Our target is a DUF6665 family protein from Pelagibacterium, and the sequence may cover just one of its domains. The site is a largely helical surface with an adjoining loop, mixing hydrophobic and charged side chains.

Here is the target: MTLRDSLDLIKAVNPEGGQAVLEHEILAERASSLNAAEARVQKTMAALHAENGDRPTLLADAREAVWAYFVQRELVGFRRHQDVIAAFNIPREVLNGLGMVRR

And here is the starting design, a 71-residue minibinder: MSKKELKKILKEKKKKVEKTFDDAKNLRRRVEASDDEDVGDDGMEARIDEYLESLQVQLNELNAELKKLEQ

Predicted complex (target, then binder):
């Protein structure tokens, strides 16, 4: 296999051009960001429910993670979040403080 | 480029494509679990499915080329 053949293979496996390629790149980025944000929600919910640590800090971390997750969901196209609120057992106390600006 | 170097490049590319595939599958699962009213884009499932098919084709081609390099 020549160097040219190797480059052609790499290019063919990751083709470029056209609107479909751009849409796939957007989907890849959004799927990755959404998955990362979801993992942070799971982590902060686990920490909050375990009550192991400074509760004001645990609550603030949870609110930041849930806020970022809802933003990512809205960017992808989700209009409502009730299914994930139920799935992750996000308490009303977290939801009531979303988007608060700390001074 | 040596055969060993090309194999390493293809394995790294395969790992990245597998990660992307897993992320897209997770997104697909969230869309499937949602009520129709909770998703504002009716074509979203179709676009994700098209993307998953594209990623499977990429993985199949990477696997085939890696198999050739093992001969």
């Amino acid at each position: 296999m020549t160097l040219r053949d190797s480059l052609d293979l790499i290019k063919a496996v990751n083709p470029e051009g056209g609107q479909a390629v751009l849409e796939h790149e957007i989907l890849a980025e959004r799927a990755s960001s959404l998955n990362a944000a979801e993992a942070r929600v799971q982590k902060t919910m686990a920490a909050l429910h375990a009550e192991n640590g400074d509760r004001p800090t645990l609550l603030a971390d949870a609110r930041e993670a849930v806020w970022a997750y809802f933003v990512q969901r809205e960017l992808v196209g989700f209009r409502r979040h009730q299914d994930v609120i139920a799935a992750f057992n996000i308490p009303r106390e977290v939801l009531n403080g979303l988007g608060m600006v700390r001074r | 480029m040596s055969k060993k170097e090309l194999k390493k490049i293809l394995k790294e590319k395969k790992k990245k494509v597998e990660k992307t595939f897993d992320d897209a599958k997770n997104l697909r699962r969230r869309v499937e679990a949602s009520d129709d009213e909770d998703v504002g884009d009716d074509g979203m499932e179709a676009r994700i499915d098209e993307y998953l098919e594209s990623l499977q084709v990429q993985l199949n081609e990477l696997n085939a080329e890696l198999k050739k390099l093992e001969q």

Every structure and every effect on binding here is computed, a model's judgment of the interface with no measurement behind it. We compare each mutant with the best design so far, the reference.

We begin with R to M at position 30, in the binder's first helix. The arginine forms a salt bridge with target E38 and lies against F78 and F88. This mutant is predicted to impair binding severely. Methionine touches target L34, E38 and F78, but has no charge. Binder R29 picks up E38 instead, so a salt bridge from next door seems a poor replacement.

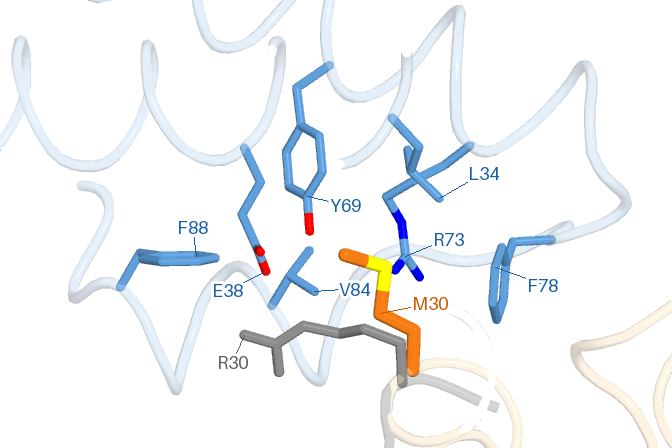
R to M at position 30 near target E38, F78 and F88, with the old side chain gray, the new one orange and target residues blue. Dashes in these pictures mark polar contacts in a single prediction; only those that persist from model to model count as bonds in the text.

Next come A to Y at position 24 and E to A at position 37. The alanine grazes target A31, and the glutamate, in the binder's loop, pairs with target R80. Predicted binding is about the same. The tyrosine packs against target H24, L27 and A28 and adds hydrogen bonds, while the salt bridge disappears. The two effects may cancel, or both may be small.

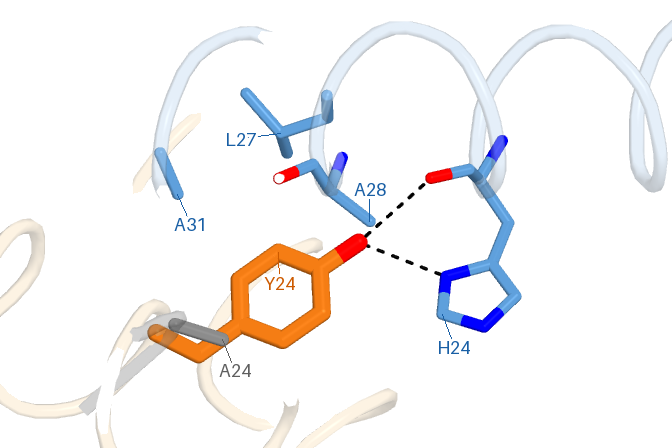
A to Y at position 24, with target H24, L27, A28 and A31.

Now take R to I at position 30, the partner of target E38, with Q to H at position 58, which rests on target V13 from the second helix. By the model, this mutant is far less likely to bind. It cannot be placed reliably on the target, so we have no contacts to read. Losing the arginine is a plausible cause, though the histidine may contribute.

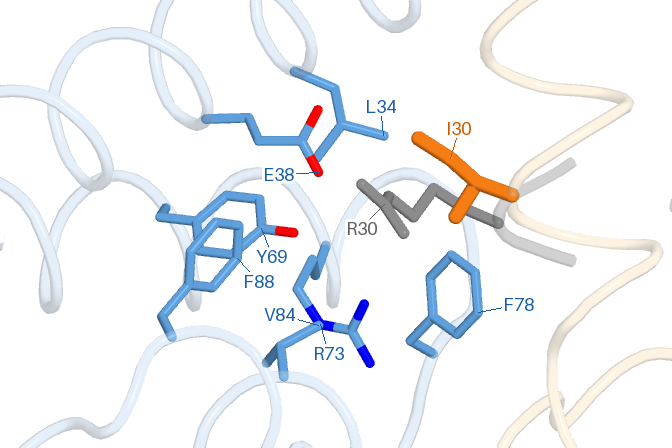
R to I at position 30, with target L34, E38, F78 and F88.

We then combine L to F at position 27 with Q to V at position 58. The leucine sits against target A31, V76 and F78, and the glutamine against V13. The model sees no real change in binding. Phenylalanine keeps those hydrophobic neighbors and adds target L34, while valine settles on A12. There seems to be room for a ring, without evident benefit.

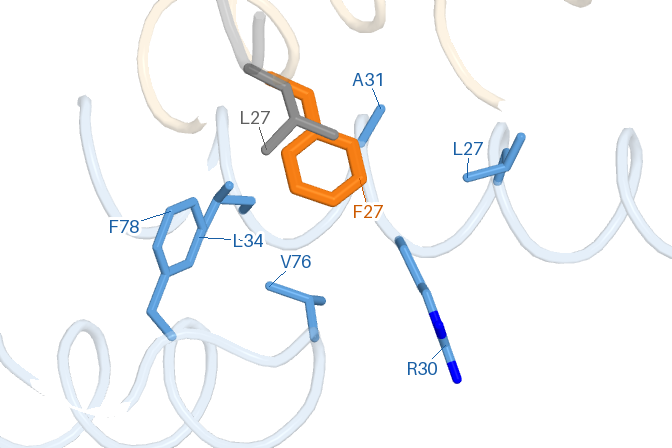
L to F at position 27, with target A31, L34, V76 and F78.

Consider R to K at position 47, where the second helix only brushes target E23 and L27. Binding is predicted to hold steady. Lysine keeps the charge and just reaches target L27, so probably little is at stake in this pose.

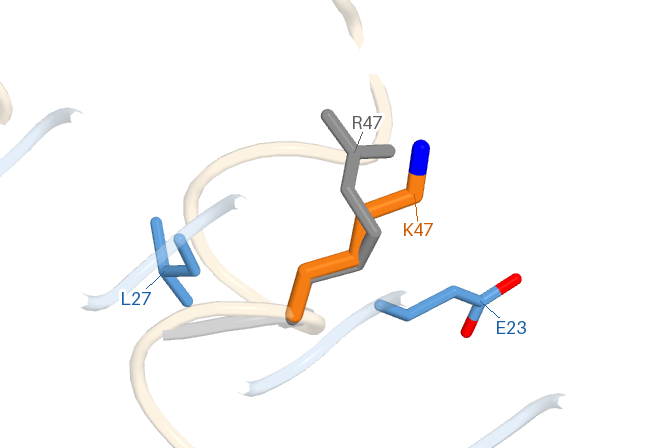
R to K at position 47, with target E23 and L27.

The next mutant has N to Y at position 26 and R to M at position 30. The asparagine hydrogen-bonds to target N35, a helical turn from the arginine's bridge to E38. We get what is expected to be a weaker binder. Methionine makes only glancing contacts, while tyrosine lies along target L34 and N35 and hydrogen-bonds to E38. That may be why the drop is milder than with methionine alone.

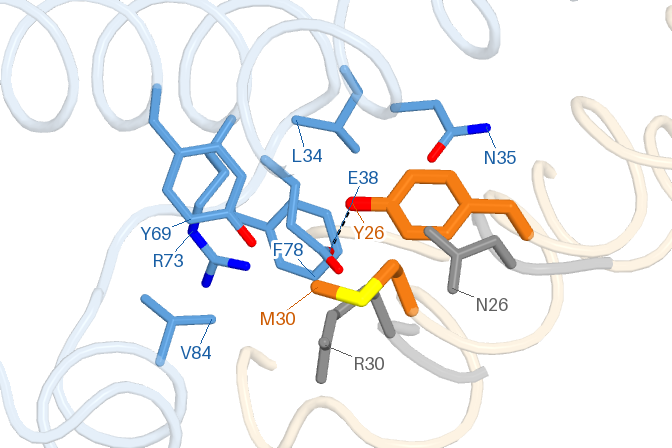
N to Y at position 26 and R to M at position 30, with target L34, N35, E38 and F78.

Now we try M to Q at position 1 and Q to L at position 58, whose original side chains touch target L3 and V13, respectively. The pair is predicted to impair binding. The new glutamine finds no lasting partner, the leucine hardly reaches target L9, and binder L62 leaves V13. Thinner packing may be responsible, but we cannot separate the substitutions.

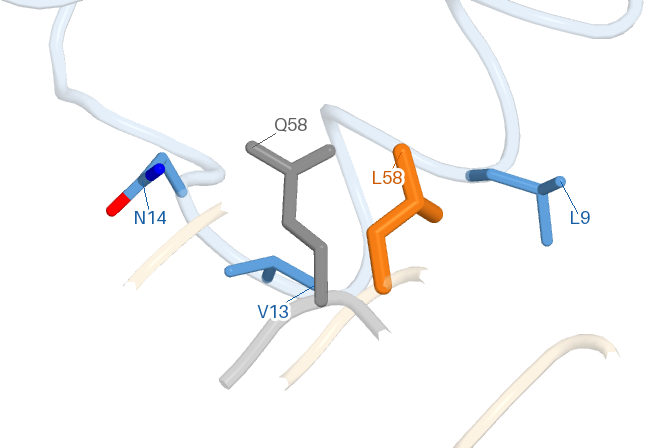
Q to L at position 58, with target L9, V13 and N14.

Next are L to E at position 6, in the first helix, and V to I at position 39, in the loop. The leucine contacts target S6, and the valine target F78. This mutant is predicted to improve binding, and it becomes the reference. Glutamate makes no steady contact, and isoleucine stays on F78. Elsewhere, binder D41 and R47 meet target R4 and L7, while binder M1, L62 and E65 lose contacts. The target's N-terminal stretch seems to settle differently, though neither substitution can take the credit alone.

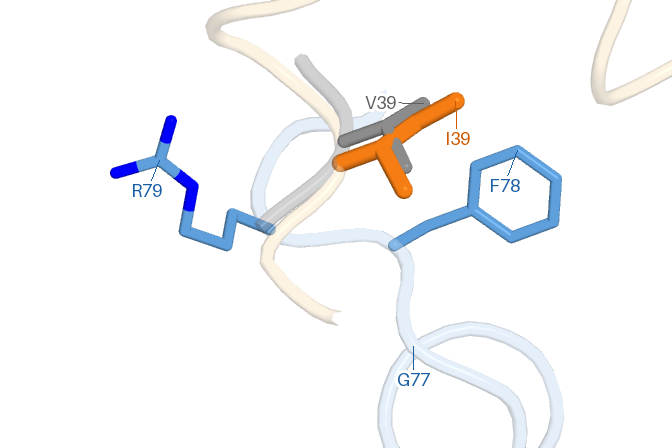
V to I at position 39, with target G77, F78 and R79.

On that background comes G to R at position 40, where the glycine makes a backbone hydrogen bond with target G77. The model finds this mutant more likely to bind, so it is our new reference. The arginine itself holds nothing, and that bond is gone. However, binder D36 now hydrogen-bonds to the backbone of target R79, D38 pairs with its side chain, and I39 gains target G77. Replacing a flexible glycine probably reshapes the loop and presents its acids better.

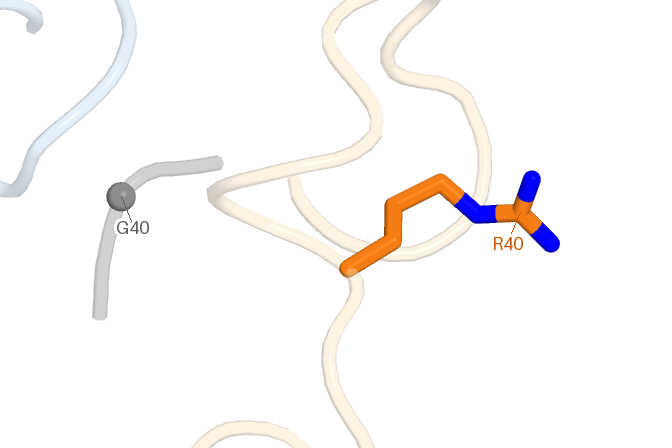
G to R at position 40, with the old binder laid onto the new pose and no target residue close enough to draw.

With both rounds of substitutions in place, we revisit R to M at position 30, where arginine still engages target E38 and F78. The result is expected to be a weaker binder. Methionine fits among target L34, E38, Y69 and F78, but hydrophobic packing apparently cannot make up for the charge pair.

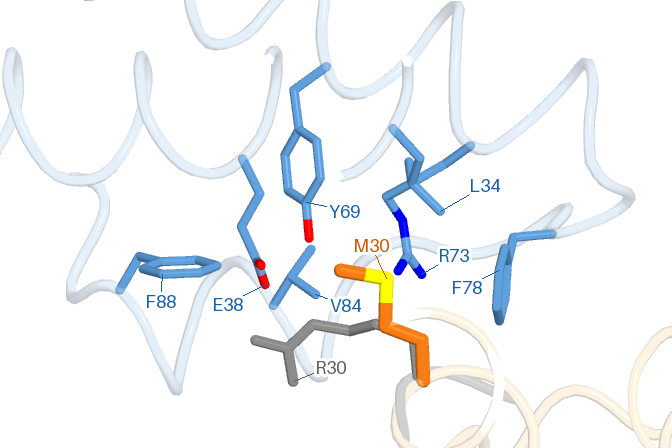
R to M at position 30, with target L34, E38, Y69 and F78.

Then we make D to E at both positions 36 and 38. These loop aspartates hold target R79, and D38 also has a backbone-mediated hydrogen bond to target R4. Binding is predicted to suffer. Binder E36 loses contact, and binder E38 trades the salt bridge for a backbone bond to R79, ending up near the like charge of target D83. Since the charges are unchanged, side-chain length probably matters at one position or both.

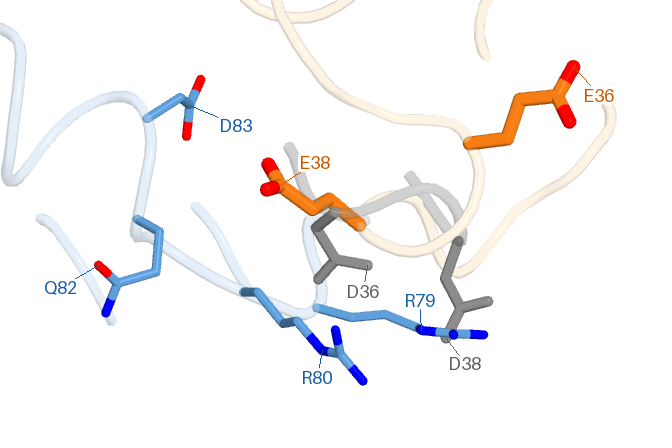
D to E at positions 36 and 38, with target R79, R80 and D83 and the old binder laid onto the new pose.

Take E to A at position 50, a second-helix residue that skims target H24. The predicted binding scarcely moves. Alanine makes no lasting contact, suggesting that the glutamate contributes little.

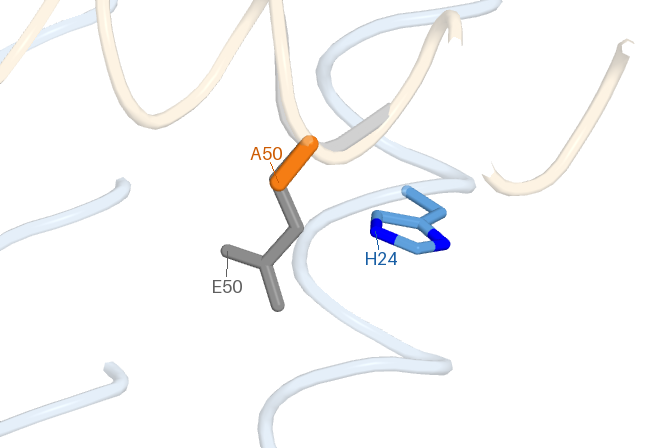
E to A at position 50, with target H24.

Now A to L at position 24 accompanies E to A at position 50, replacing light contacts with target A31 and H24. By the model, this mutant is about as likely to bind as the reference. Leucine packs against target L27 and A31, but binder R47 loses its salt bridge to target D8, perhaps offsetting the gain.

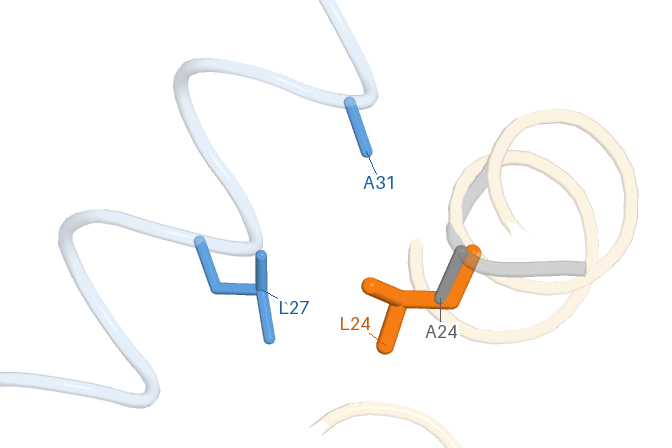
A to L at position 24, with target L27 and A31.

Another mutant joins I to V at position 9, which has no steady target contact, with R to M at position 30, the partner of target E38 and F78. It is predicted to impair binding. Valine stays off the target and methionine packs as it does alone, so the missing salt bridge is the likely cause.

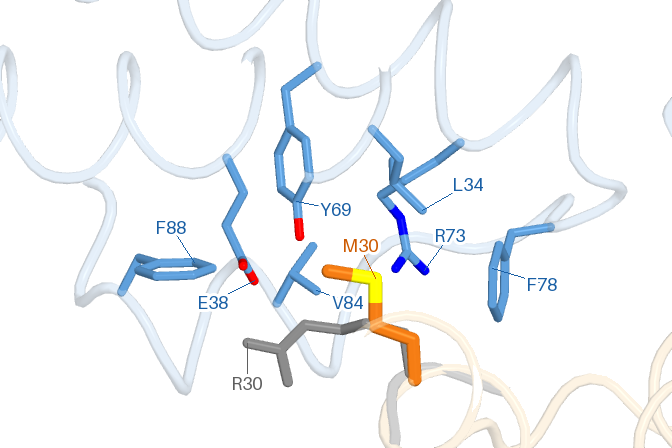
R to M at position 30, with target L34, E38, Y69 and F78.

What about A to L at position 24 by itself, at the edge of target A31? We expect neither a stronger nor a weaker binder. Leucine again covers target L27 and A31, while binder M44 and R47 lose contacts with the target's N-terminal helix. Extra bulk here seems merely tolerated.

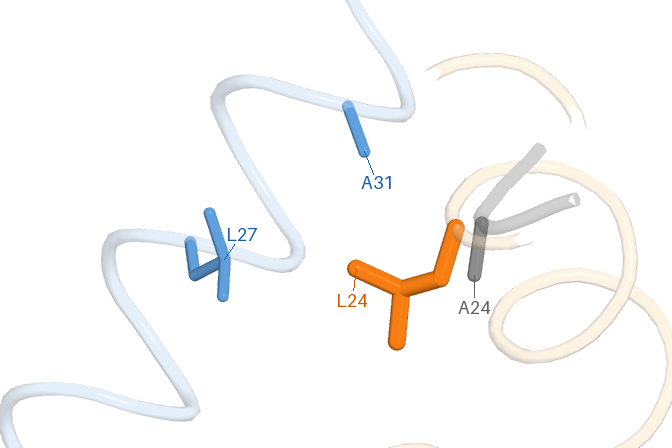
A to L at position 24, alongside target L27 and A31.

Now we pair R to M at position 30 with R to K at position 47. The first arginine bridges to target E38, while the second, in this reference, bridges to D8 and rests on L7. This mutant is expected to be a much weaker binder. Methionine touches only target L34 and F78, and lysine switches from D8 to E23. The drop exceeds that for methionine alone, so losing both bridges may compound the damage, although losing the one to D8 is tolerated in other mutants.

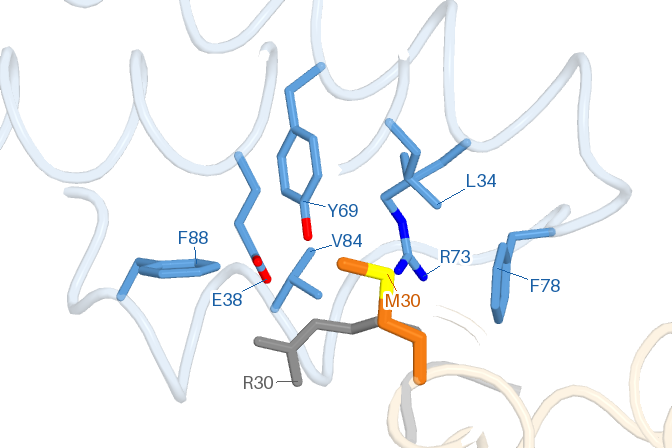
R to M at position 30, with target L34, E38 and F78.

The best design overall carries L to E at position 6, V to I at position 39 and G to R at position 40. Its interface is confidently modelled, and it is predicted to bind far better than the start.

Here is its sequence: MSKKEEKKILKEKKKKVEKTFDDAKNLRRRVEASDDEDIRDDGMEARIDEYLESLQVQLNELNAELKKLEQ

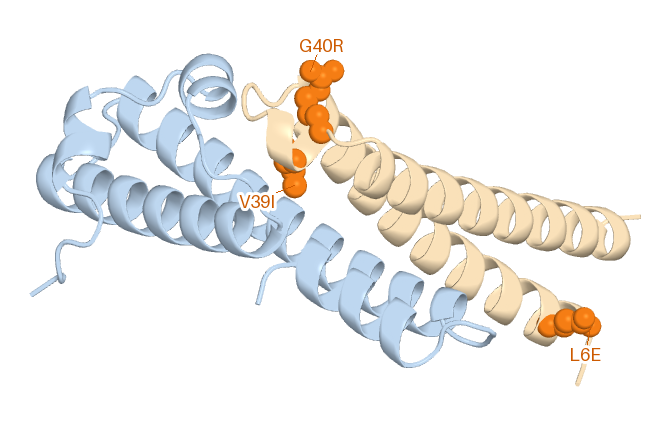
The final complex, with the target pale blue, the binder pale orange and side chains that differ from the start as orange spheres.

So what does this target want? The predictions most clearly favor arginine at binder position 30, paired with target E38 and lying against F78. Binder V31 and I39 give F78 further hydrophobic company. In the loop, the model favors short acids at positions 36 and 38 to hold target R79, and arginine over glycine at position 40, probably for shape. Polar D23 and N26 meet target N35, while M44 and Y51 supply packing from the second helix, although D23, M44 and Y51 are never varied.

By these predictions, we should avoid a hydrophobic replacement at position 30 and avoid lengthening both loop acids together. Added bulk at position 24 or trimming position 50 brings no predicted gain.